# Designing a minibinder against CMP deaminase

The target is CMP deaminase from *Paenibacillus*, possibly a single domain of it.

Target sequence: MSQDELFMREAIKLSKLAVEHGNEPFGAILVKDGEIVFTNENQIYSATDPTFHAEAGLLRRFCEETHITDLHEYTLYSSCEPCYMCSGAMVWTNVGRLVYSASNMELCSILGEQGSPCSQIVFENSHHKPDITAGILREESLSILAAYFSHNTKG

Starting binder sequence: QLEELLDPEEREALRQARELLAEHFPEDAEDFVLSLLPGDDPIARFRRRYFLTKIYEAETREEKVEVIRFFLDTSTTFRAERAARARRRQ

Co-folded model of the target and the binder:
Amino acid sequence: MSQDELFMREAIKLSKLAVEHGNEPFGAILVKDGEIVFTNENQIYSATDPTFHAEAGLLRRFCEETHITDLHEYTLYSSCEPCYMCSGAMVWTNVGRLVYSASNMELCSILGEQGSPCSQIVFENSHHKPDITAGILREESLSILAAYFSHNTKG
Amino acid sequence: QLEELLDPEEREALRQARELLAEHFPEDAEDFVLSLLPGDDPIARFRRRYFLTKIYEAETREEKVEVIRFFLDTSTTFRAERAARARRRQ
């Protein structure tokens, strides 16, 4: 199992925990030099904040707590491809590397919606682009997304 | 010492981790515990708390052993401490 797979499994565990806490199934971790230095889960319902995504919330909290604002040496692992907002947050914090599991196209397919390569659109039109690795443990993340959105779309 | 930096819950988690390290990973036990000592900066505090919290929250001994294995496999701070110890033994 690669280091990316080990770290992504931690982000995916956070996506499950987000559901247990009453939120949507998205989790993220921040890594530097092989160490997990911060974690966050989606909190859109529990925090009553539709912008409290796993990724953007992680970056906001990390920068506030550490006073570090340039993350070029950091890797962000996300259980799902970051949306437009979260991708923009990575541009502003200069995140060096992004690793994600499920893509936005795959999530939107589960939702029955038209998708886009949302993070790529943001990065290609911005002053900074992280190095990107996609699809790490994608089946594990997709299984969680499908289970959550299938049950909740029936209600 | 490390114990002086910890609240009671964290001290218990450390005690359990030391026991499991001695039982399952004896060659790495000292170097791993030493890797938790450095730094009182926010990142060092987060790393220490994150490990101890995962030990405390794991429900079974087997789950706690898997937490330890994860950190042994991923921690560059631990690997640096192990390398330093190896140099001192020469």
């Amino acid at each position: 199992m690669s280091q990316d797979e080990l770290f992504m499994r931690e982000a995916i565990k956070l996506s499950k925990l987000a559901v247990e806490h009453g939120n949507e199934p998205f989790g993220a971790i921040l890594v530097k030099d092989g160490e997990i230095v911060f974690t966050n889960e989606n909190q859109i319902y529990s925090a009553t904040d539709p912008t409290f995504h796993a990724e953007a919330g992680l970056l906001r909290r990390f920068c506030e707590e550490t006073h570090i604002t340039d993350l070029h040496e950091y890797t962000l692992y996300s259980s799902c491809e970051p949306c437009y907002m979260c991708s923009g947050a990575m541009v502003w914090t200069n995140v060096g590397r992004l690793v994600y599991s499920a893509s936005n196209m795959e999530l939107c397919s589960i939702l029955g919606e038209q998708g886009s390569p949302c993070s790529q659109i943001v990065f290609e039109n911005s002053h900074h682009k992280p190095d990107i690795t996609a699809g790490i443990l994608r089946e594990e993340s997709l299984s969680i997304l499908a289970a959550y959105f299938s049950h909740n779309t029936k209600g | 010492q490390l114990e002086e930096l910890l609240d009671p819950e964290e001290r218990e988690a450390l005690r359990q981790a030391r026991e499991l390290l001695a039982e399952h990973f004896p060659e790495d036990a000292e170097d791993f515990v030493l890797s938790l000592l450095p730094g009182d900066d926010p990142i060092a505090r987060f790393r220490r708390r994150y490990f101890l919290t995962k030990i405390y929250e794991a429900e079974t001994r087997e789950e706690k052993v898997e937490v330890i294995r994860f950190f042994l496999d991923t921690s560059t701070t631990f690997r640096a401490e192990r390398a330093a110890r190896a140099r001192r033994r020469q």

The target's site centres on a strand, E35 to T39, and the preceding loop at D33 and G34. One flanking helix supplies L6, F7 and E10, and another F62, E65 and T66, so acidic groups border a hydrophobic surface. The 90-residue binder meets it with helices 3, 4 and 5.

All structures and effects on binding here are computed, not measured, and reflect a prediction model's judgment of the interface. Each design is compared with the baseline, the best design so far. Mutations are always in the binder.

## Design 1: R47->Y + K54->N

In helix 3, R47 rests against target E35, while K54 forms a salt bridge with target E10 near K13. This design is predicted to bind more weakly and is dropped. It cannot be placed reliably, but removing positive charges beside acidic residues is a plausible cause.

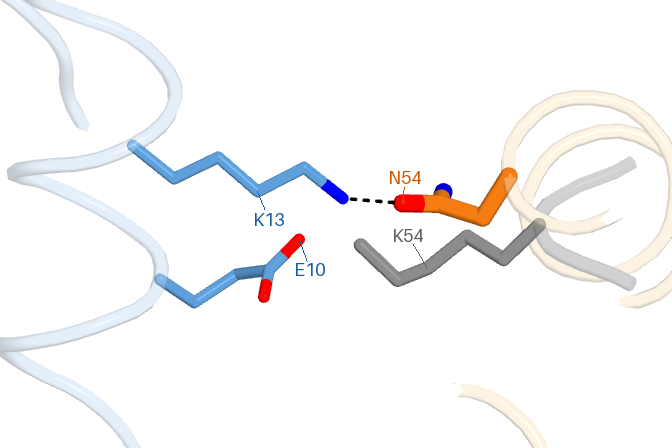
K54->N beside target E10 and K13, with the old side chain gray, the new one orange and target residues blue. The close-ups each come from a single predicted structure, whose polar contacts are dashed; the text follows the consensus of the predictions, so the two can differ.

## Design 2: R47->L + F70->L

R47 contacts target E35, and F70, in helix 4, covers target L6, F7, E10 and I36. The modelled interaction gets much weaker, so the baseline stands. No dependable pose emerges. Leucine may be a poor substitute for the charge, the broad ring or both.

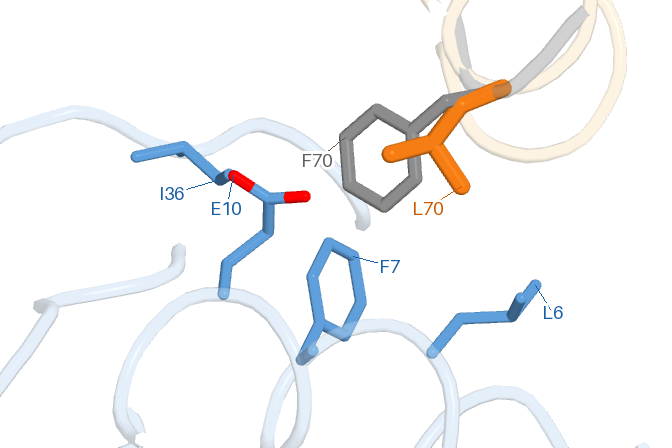
F70->L, overlaid on the earlier pose, with target L6, F7, E10 and I36.

## Design 3: F70->G + S75->H

F70 lies on the target's patch around F7, and loop residue S75 hydrogen-bonds to target E35. The pair is expected to hurt and is discarded. The binder's placement is uncertain, though glycine would leave the patch uncovered and histidine may crowd the loop.

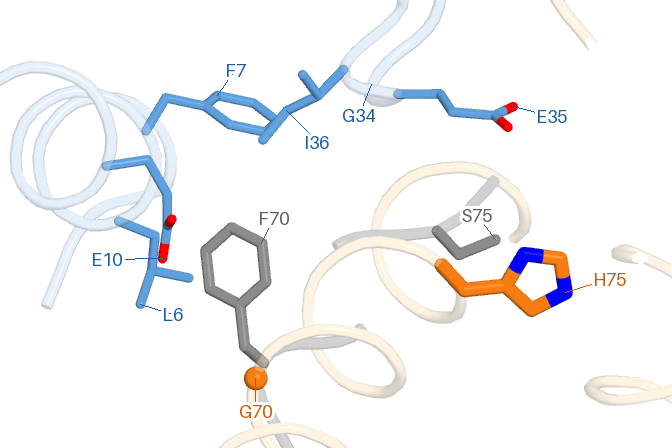
F70->G + S75->H with target L6, F7, E10 and G34 to I36.

## Design 4: H24->Y + F51->Y

Neither H24 in helix 1 nor F51 in helix 3 touches the target consistently. The design is predicted to bind much more tightly and becomes the baseline. Y51 grazes target I36, while Y24 makes no lasting contact. Binder T76 gains a hydrogen bond to target E35, and binder F46 loses touch with target I36. These small shifts do not explain so large a gain.

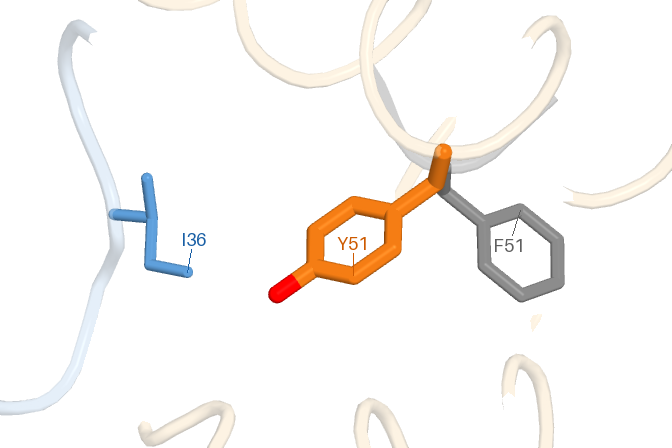
F51->Y beside target I36.

## Design 5: F46->E + D73->K

F46, in helix 3, lies across target V37, F38 and T39; D73, in helix 4, has no regular partner. Predicted binding is far weaker, and neither mutation stays. With no trustworthy pose, one can only infer that glutamate suits a hydrophobic surface near target E65 poorly.

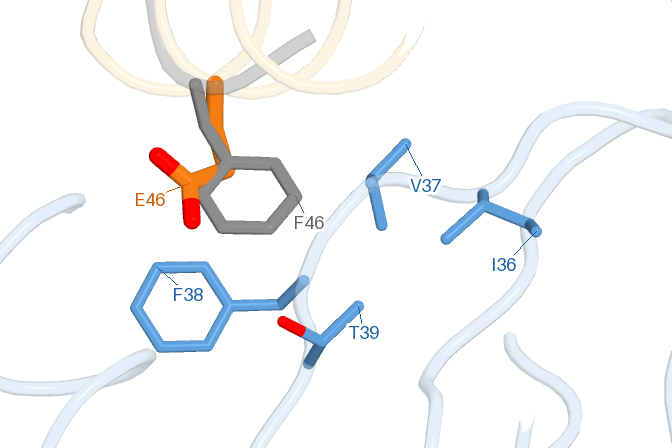
F46->E with target I36 to T39.

## Design 6: F70->Y + T74->I

F70 spans target L6, F7, E10 and I36, and T74, a turn along, touches target F7. These mutations are expected to hurt badly and are rejected. Y70 hydrogen-bonds to target E10 but leaves its hydrophobic partners, and I74 meets target L6. New hydrogen bonds, here and elsewhere, apparently fail to repay the lost packing.

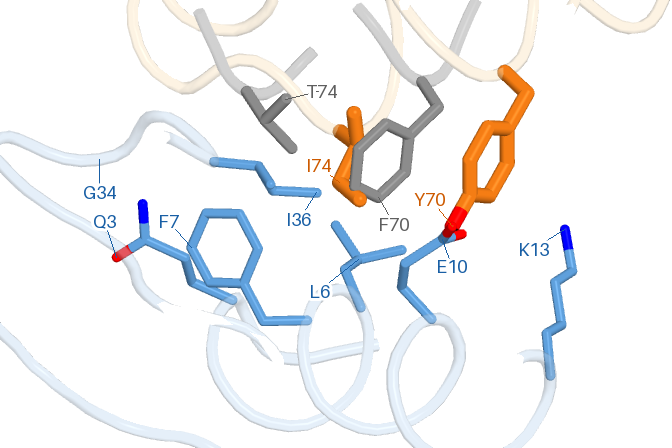
F70->Y + T74->I among target residues including L6, F7, E10 and I36.

## Design 7: T76->S + A84->R

In helix 5, T76 hydrogen-bonds to target D33 and E35, while A84 has no stable contact. Predicted binding hardly changes, and the baseline stays. S76 keeps the hydrogen bonds that involve backbone atoms, suggesting that threonine's methyl group is dispensable.

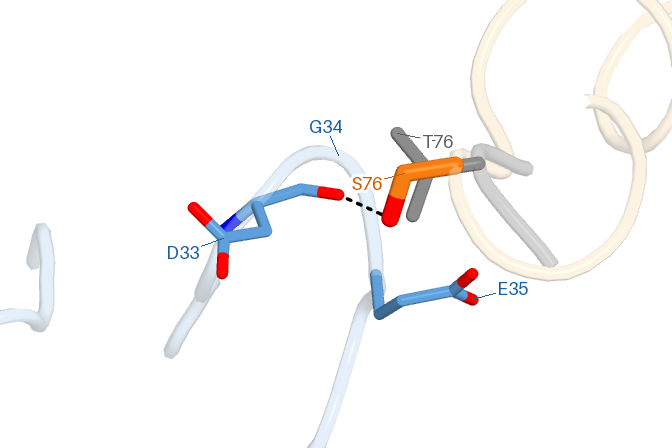
T76->S with target D33, G34 and E35.

## Design 8: F71->R

F71, in helix 4, makes no sustained contact with the target. With arginine the modelled interaction gets stronger, and the mutation is carried forward. R71 lies against target E35 and forms a salt bridge, while binder R47 loses its own. Binder T74 and T76 gain hydrogen bonds to the backbone of target G34 and D33, respectively. A long, positive side chain probably helps by reaching an acid that phenylalanine cannot pair with.

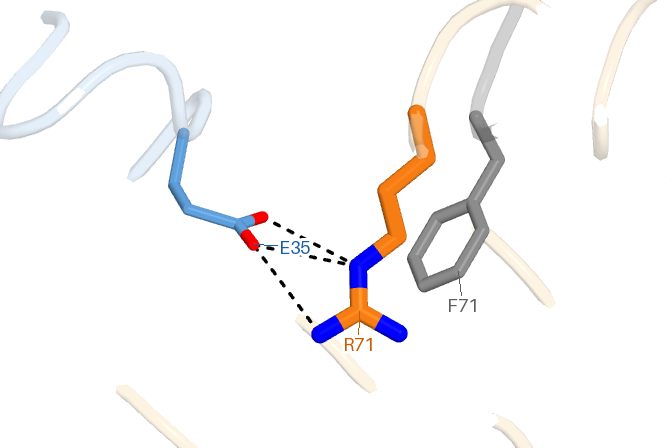
F71->R beside target E35.

## Design 9: R71->I + F78->Y

R71 pairs with target E35, which F78 in helix 5 only brushes. The result is predicted to bind far more weakly and is set aside. Neither new residue holds a target contact, making the lost salt bridge the likeliest cause.

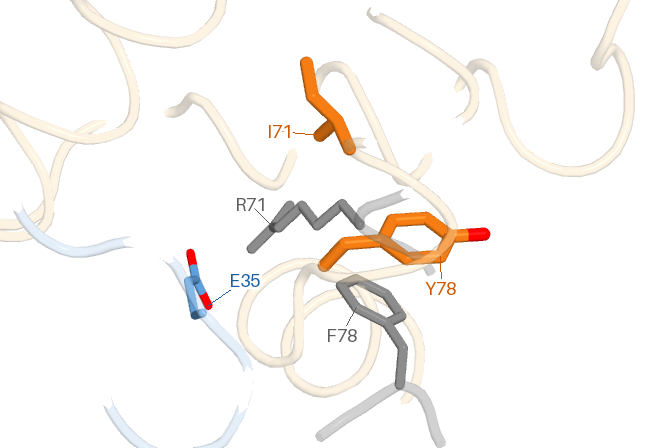
R71->I + F78->Y with target E35.

## Design 10: Y50->N + R79->A

Y50, in helix 3, hydrogen-bonds to target E10 and covers target I36 and T39. R79, in helix 5, skims target Q3. The modelled interaction weakens, leaving the baseline in place. N50 scarcely reaches target I36 and A79 has no partner, so losing the ring probably matters most.

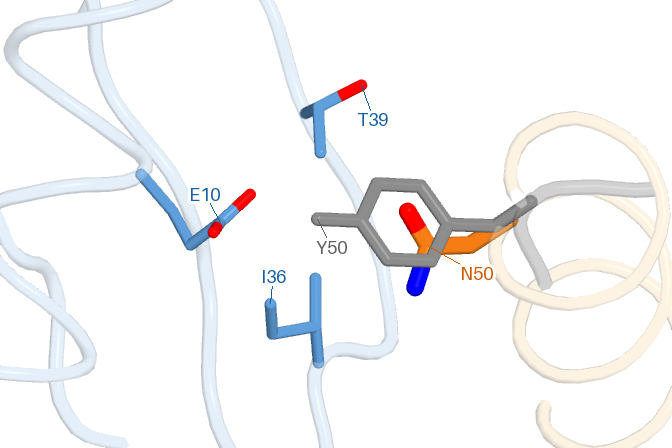
Y50->N with target E10, I36 and T39.

## Design 11: A13->G + T77->K

In this baseline, neither A13 in helix 1 nor T77 in helix 5 keeps a target contact. The pair is expected to be neutral and is not adopted. Both replacements also stay off the target, which may explain the tolerance.

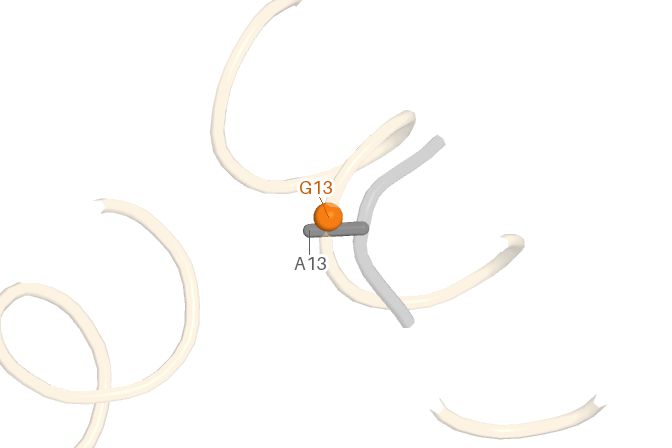
A13->G, with no target residue near enough to draw.

## Design 12: P42->E + R71->G

P42, in helix 3, sits against target T66, and R71 bridges to target E35. Weaker binding is predicted, so both originals remain. E42 just reaches target T66 and I68, and G71 loses contact. Binder R47 takes over the salt bridge, apparently without making up for the losses.

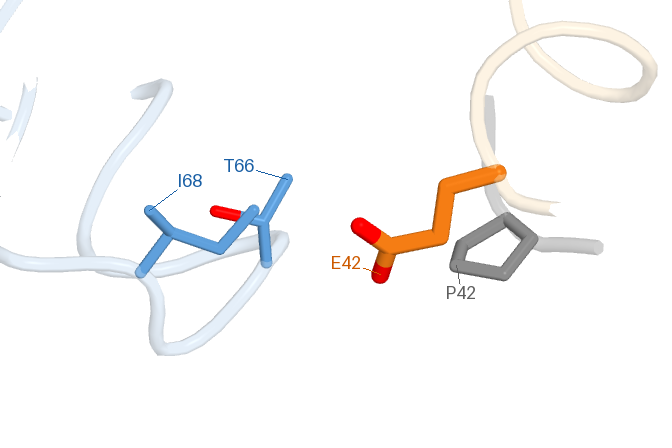
P42->E near target T66 and I68, with the old binder overlaid on the new pose.

## Design 13: F46->Y + R79->F

F46 now covers target I36 to T39, and R79 lightly touches target Q3. The modelled interaction is about as strong as before, and the baseline holds. Y46 shifts to target E65 and T66, hydrogen-bonding to the E65 backbone, while F79 has no partner. Binder R49 gains a salt bridge with target E65. The new contacts seem to balance those given up.

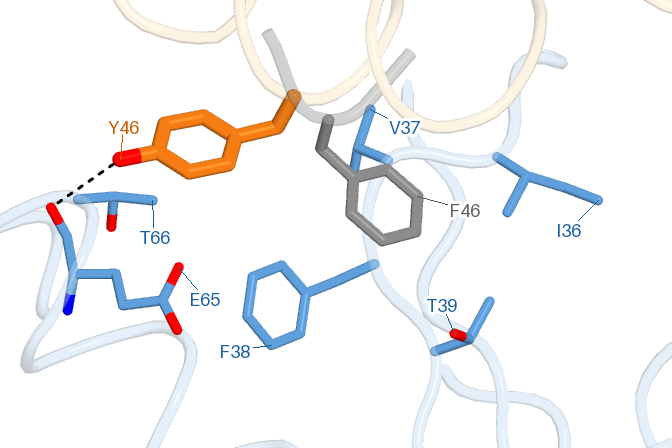
F46->Y with target I36 to T39, E65 and T66.

## Design 14: R71->Y + S75->A

Both residues engage target E35, R71 by a salt bridge and S75 by a hydrogen bond. Replacing them is expected to hurt greatly, and the design is dropped. Y71 and A75 still touch E35, and A75 makes a backbone hydrogen bond with target G34. The carboxylate appears to need polar partners as well as contact.

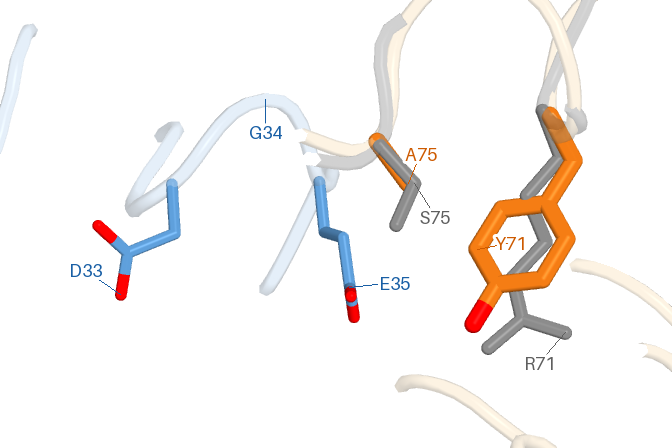
R71->Y + S75->A with target D33, G34 and E35.

## Design 15: K54->G + R71->N

K54 and R71 form salt bridges with target E10 and E35, respectively. This design is predicted to bind much more weakly and is not kept. Neither replacement maintains contact, presumably being too short and uncharged, although binder R47 again pairs with target E35.

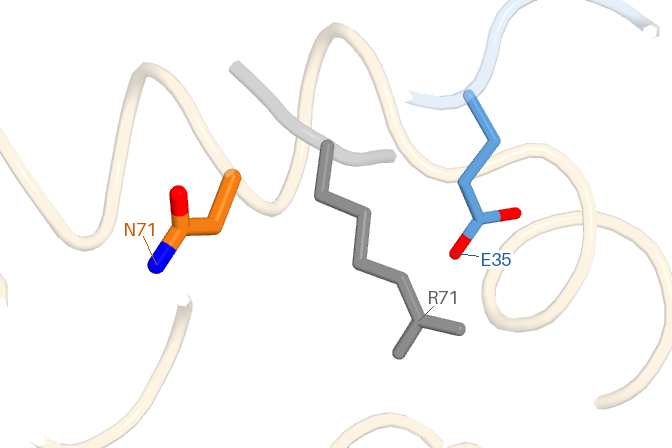
R71->N beside target E35.

## Design 16: P42->A

P42 leans on target T66. Alanine leaves predicted binding essentially unchanged, so proline stays. A42 touches target E65 and T66, suggesting that another small nonpolar residue can serve here.

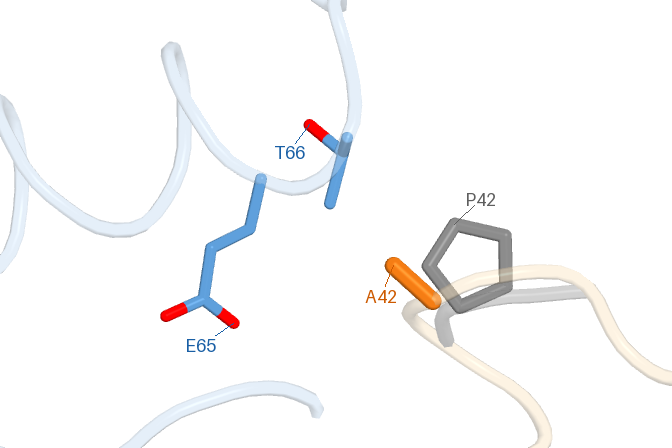
P42->A with target E65 and T66.

## Design 17: F46->Q + A80->R

F46 lies along target I36 to T39, while A80 in helix 5 has no consistent contact. The design is predicted to bind more tightly and becomes the baseline. Q46 touches target V37, F38 and T66 and hydrogen-bonds to target E65; R80 stays off the target. Binder R47 also regains its salt bridge with target E35. Glutamine's neutral amide can donate a hydrogen bond where glutamate would be repelled, a likely explanation, though neither mutation is tested alone.

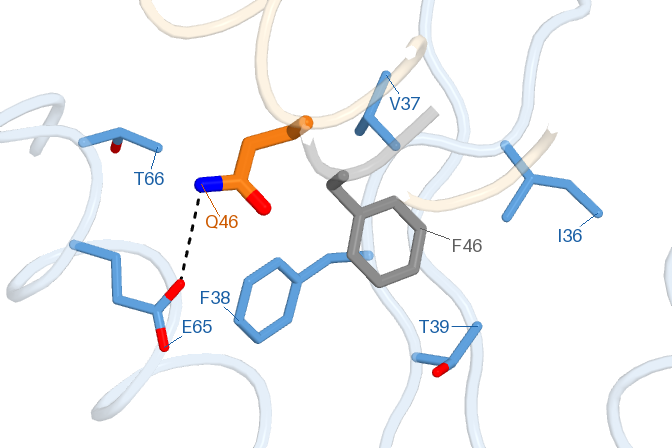
F46->Q with target I36 to T39, E65 and T66.

## The resulting binder

The best design carries H24->Y + F46->Q + F51->Y + F71->R + A80->R. Its interface is modelled with confidence, and it is predicted to bind far more tightly than the start.

Final sequence: QLEELLDPEEREALRQARELLAEYFPEDAEDFVLSLLPGDDPIARQRRRYYLTKIYEAETREEKVEVIRFRLDTSTTFRRERAARARRRQ

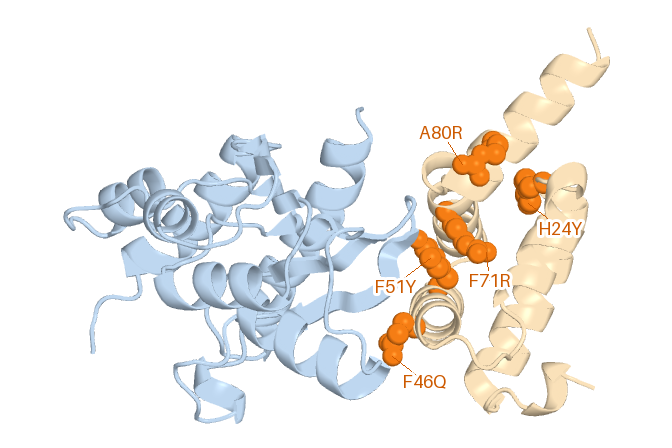
The final complex, with the target pale blue, the binder pale orange and mutated side chains as orange spheres.

## What this target wants

The predictions favor aromatic cover on the hydrophobic surface: binder F70 over target L6, F7 and I36, and binder Y50 over target I36 and T39. Binder I43, never varied, contacts target F62, I68 and Y74.

Around this, they favor positive charges and hydrogen-bond donors. Binder R71, R47 and S75 meet target E35, binder K54 meets target E10, and binder Q46 and R49 meet target E65. Binder Y51, T74 and T76 hydrogen-bond to the target's backbone. Of the gains, only that from R71 is isolated by a single mutation.

Binder position 42 tolerates alanine, and 76 appears to accept serine. The predictions argue against an acid at 46, replacing F70, shrinking Y50, or removing the polar partners of target E10 and E35, though each of these warnings rests on paired mutations.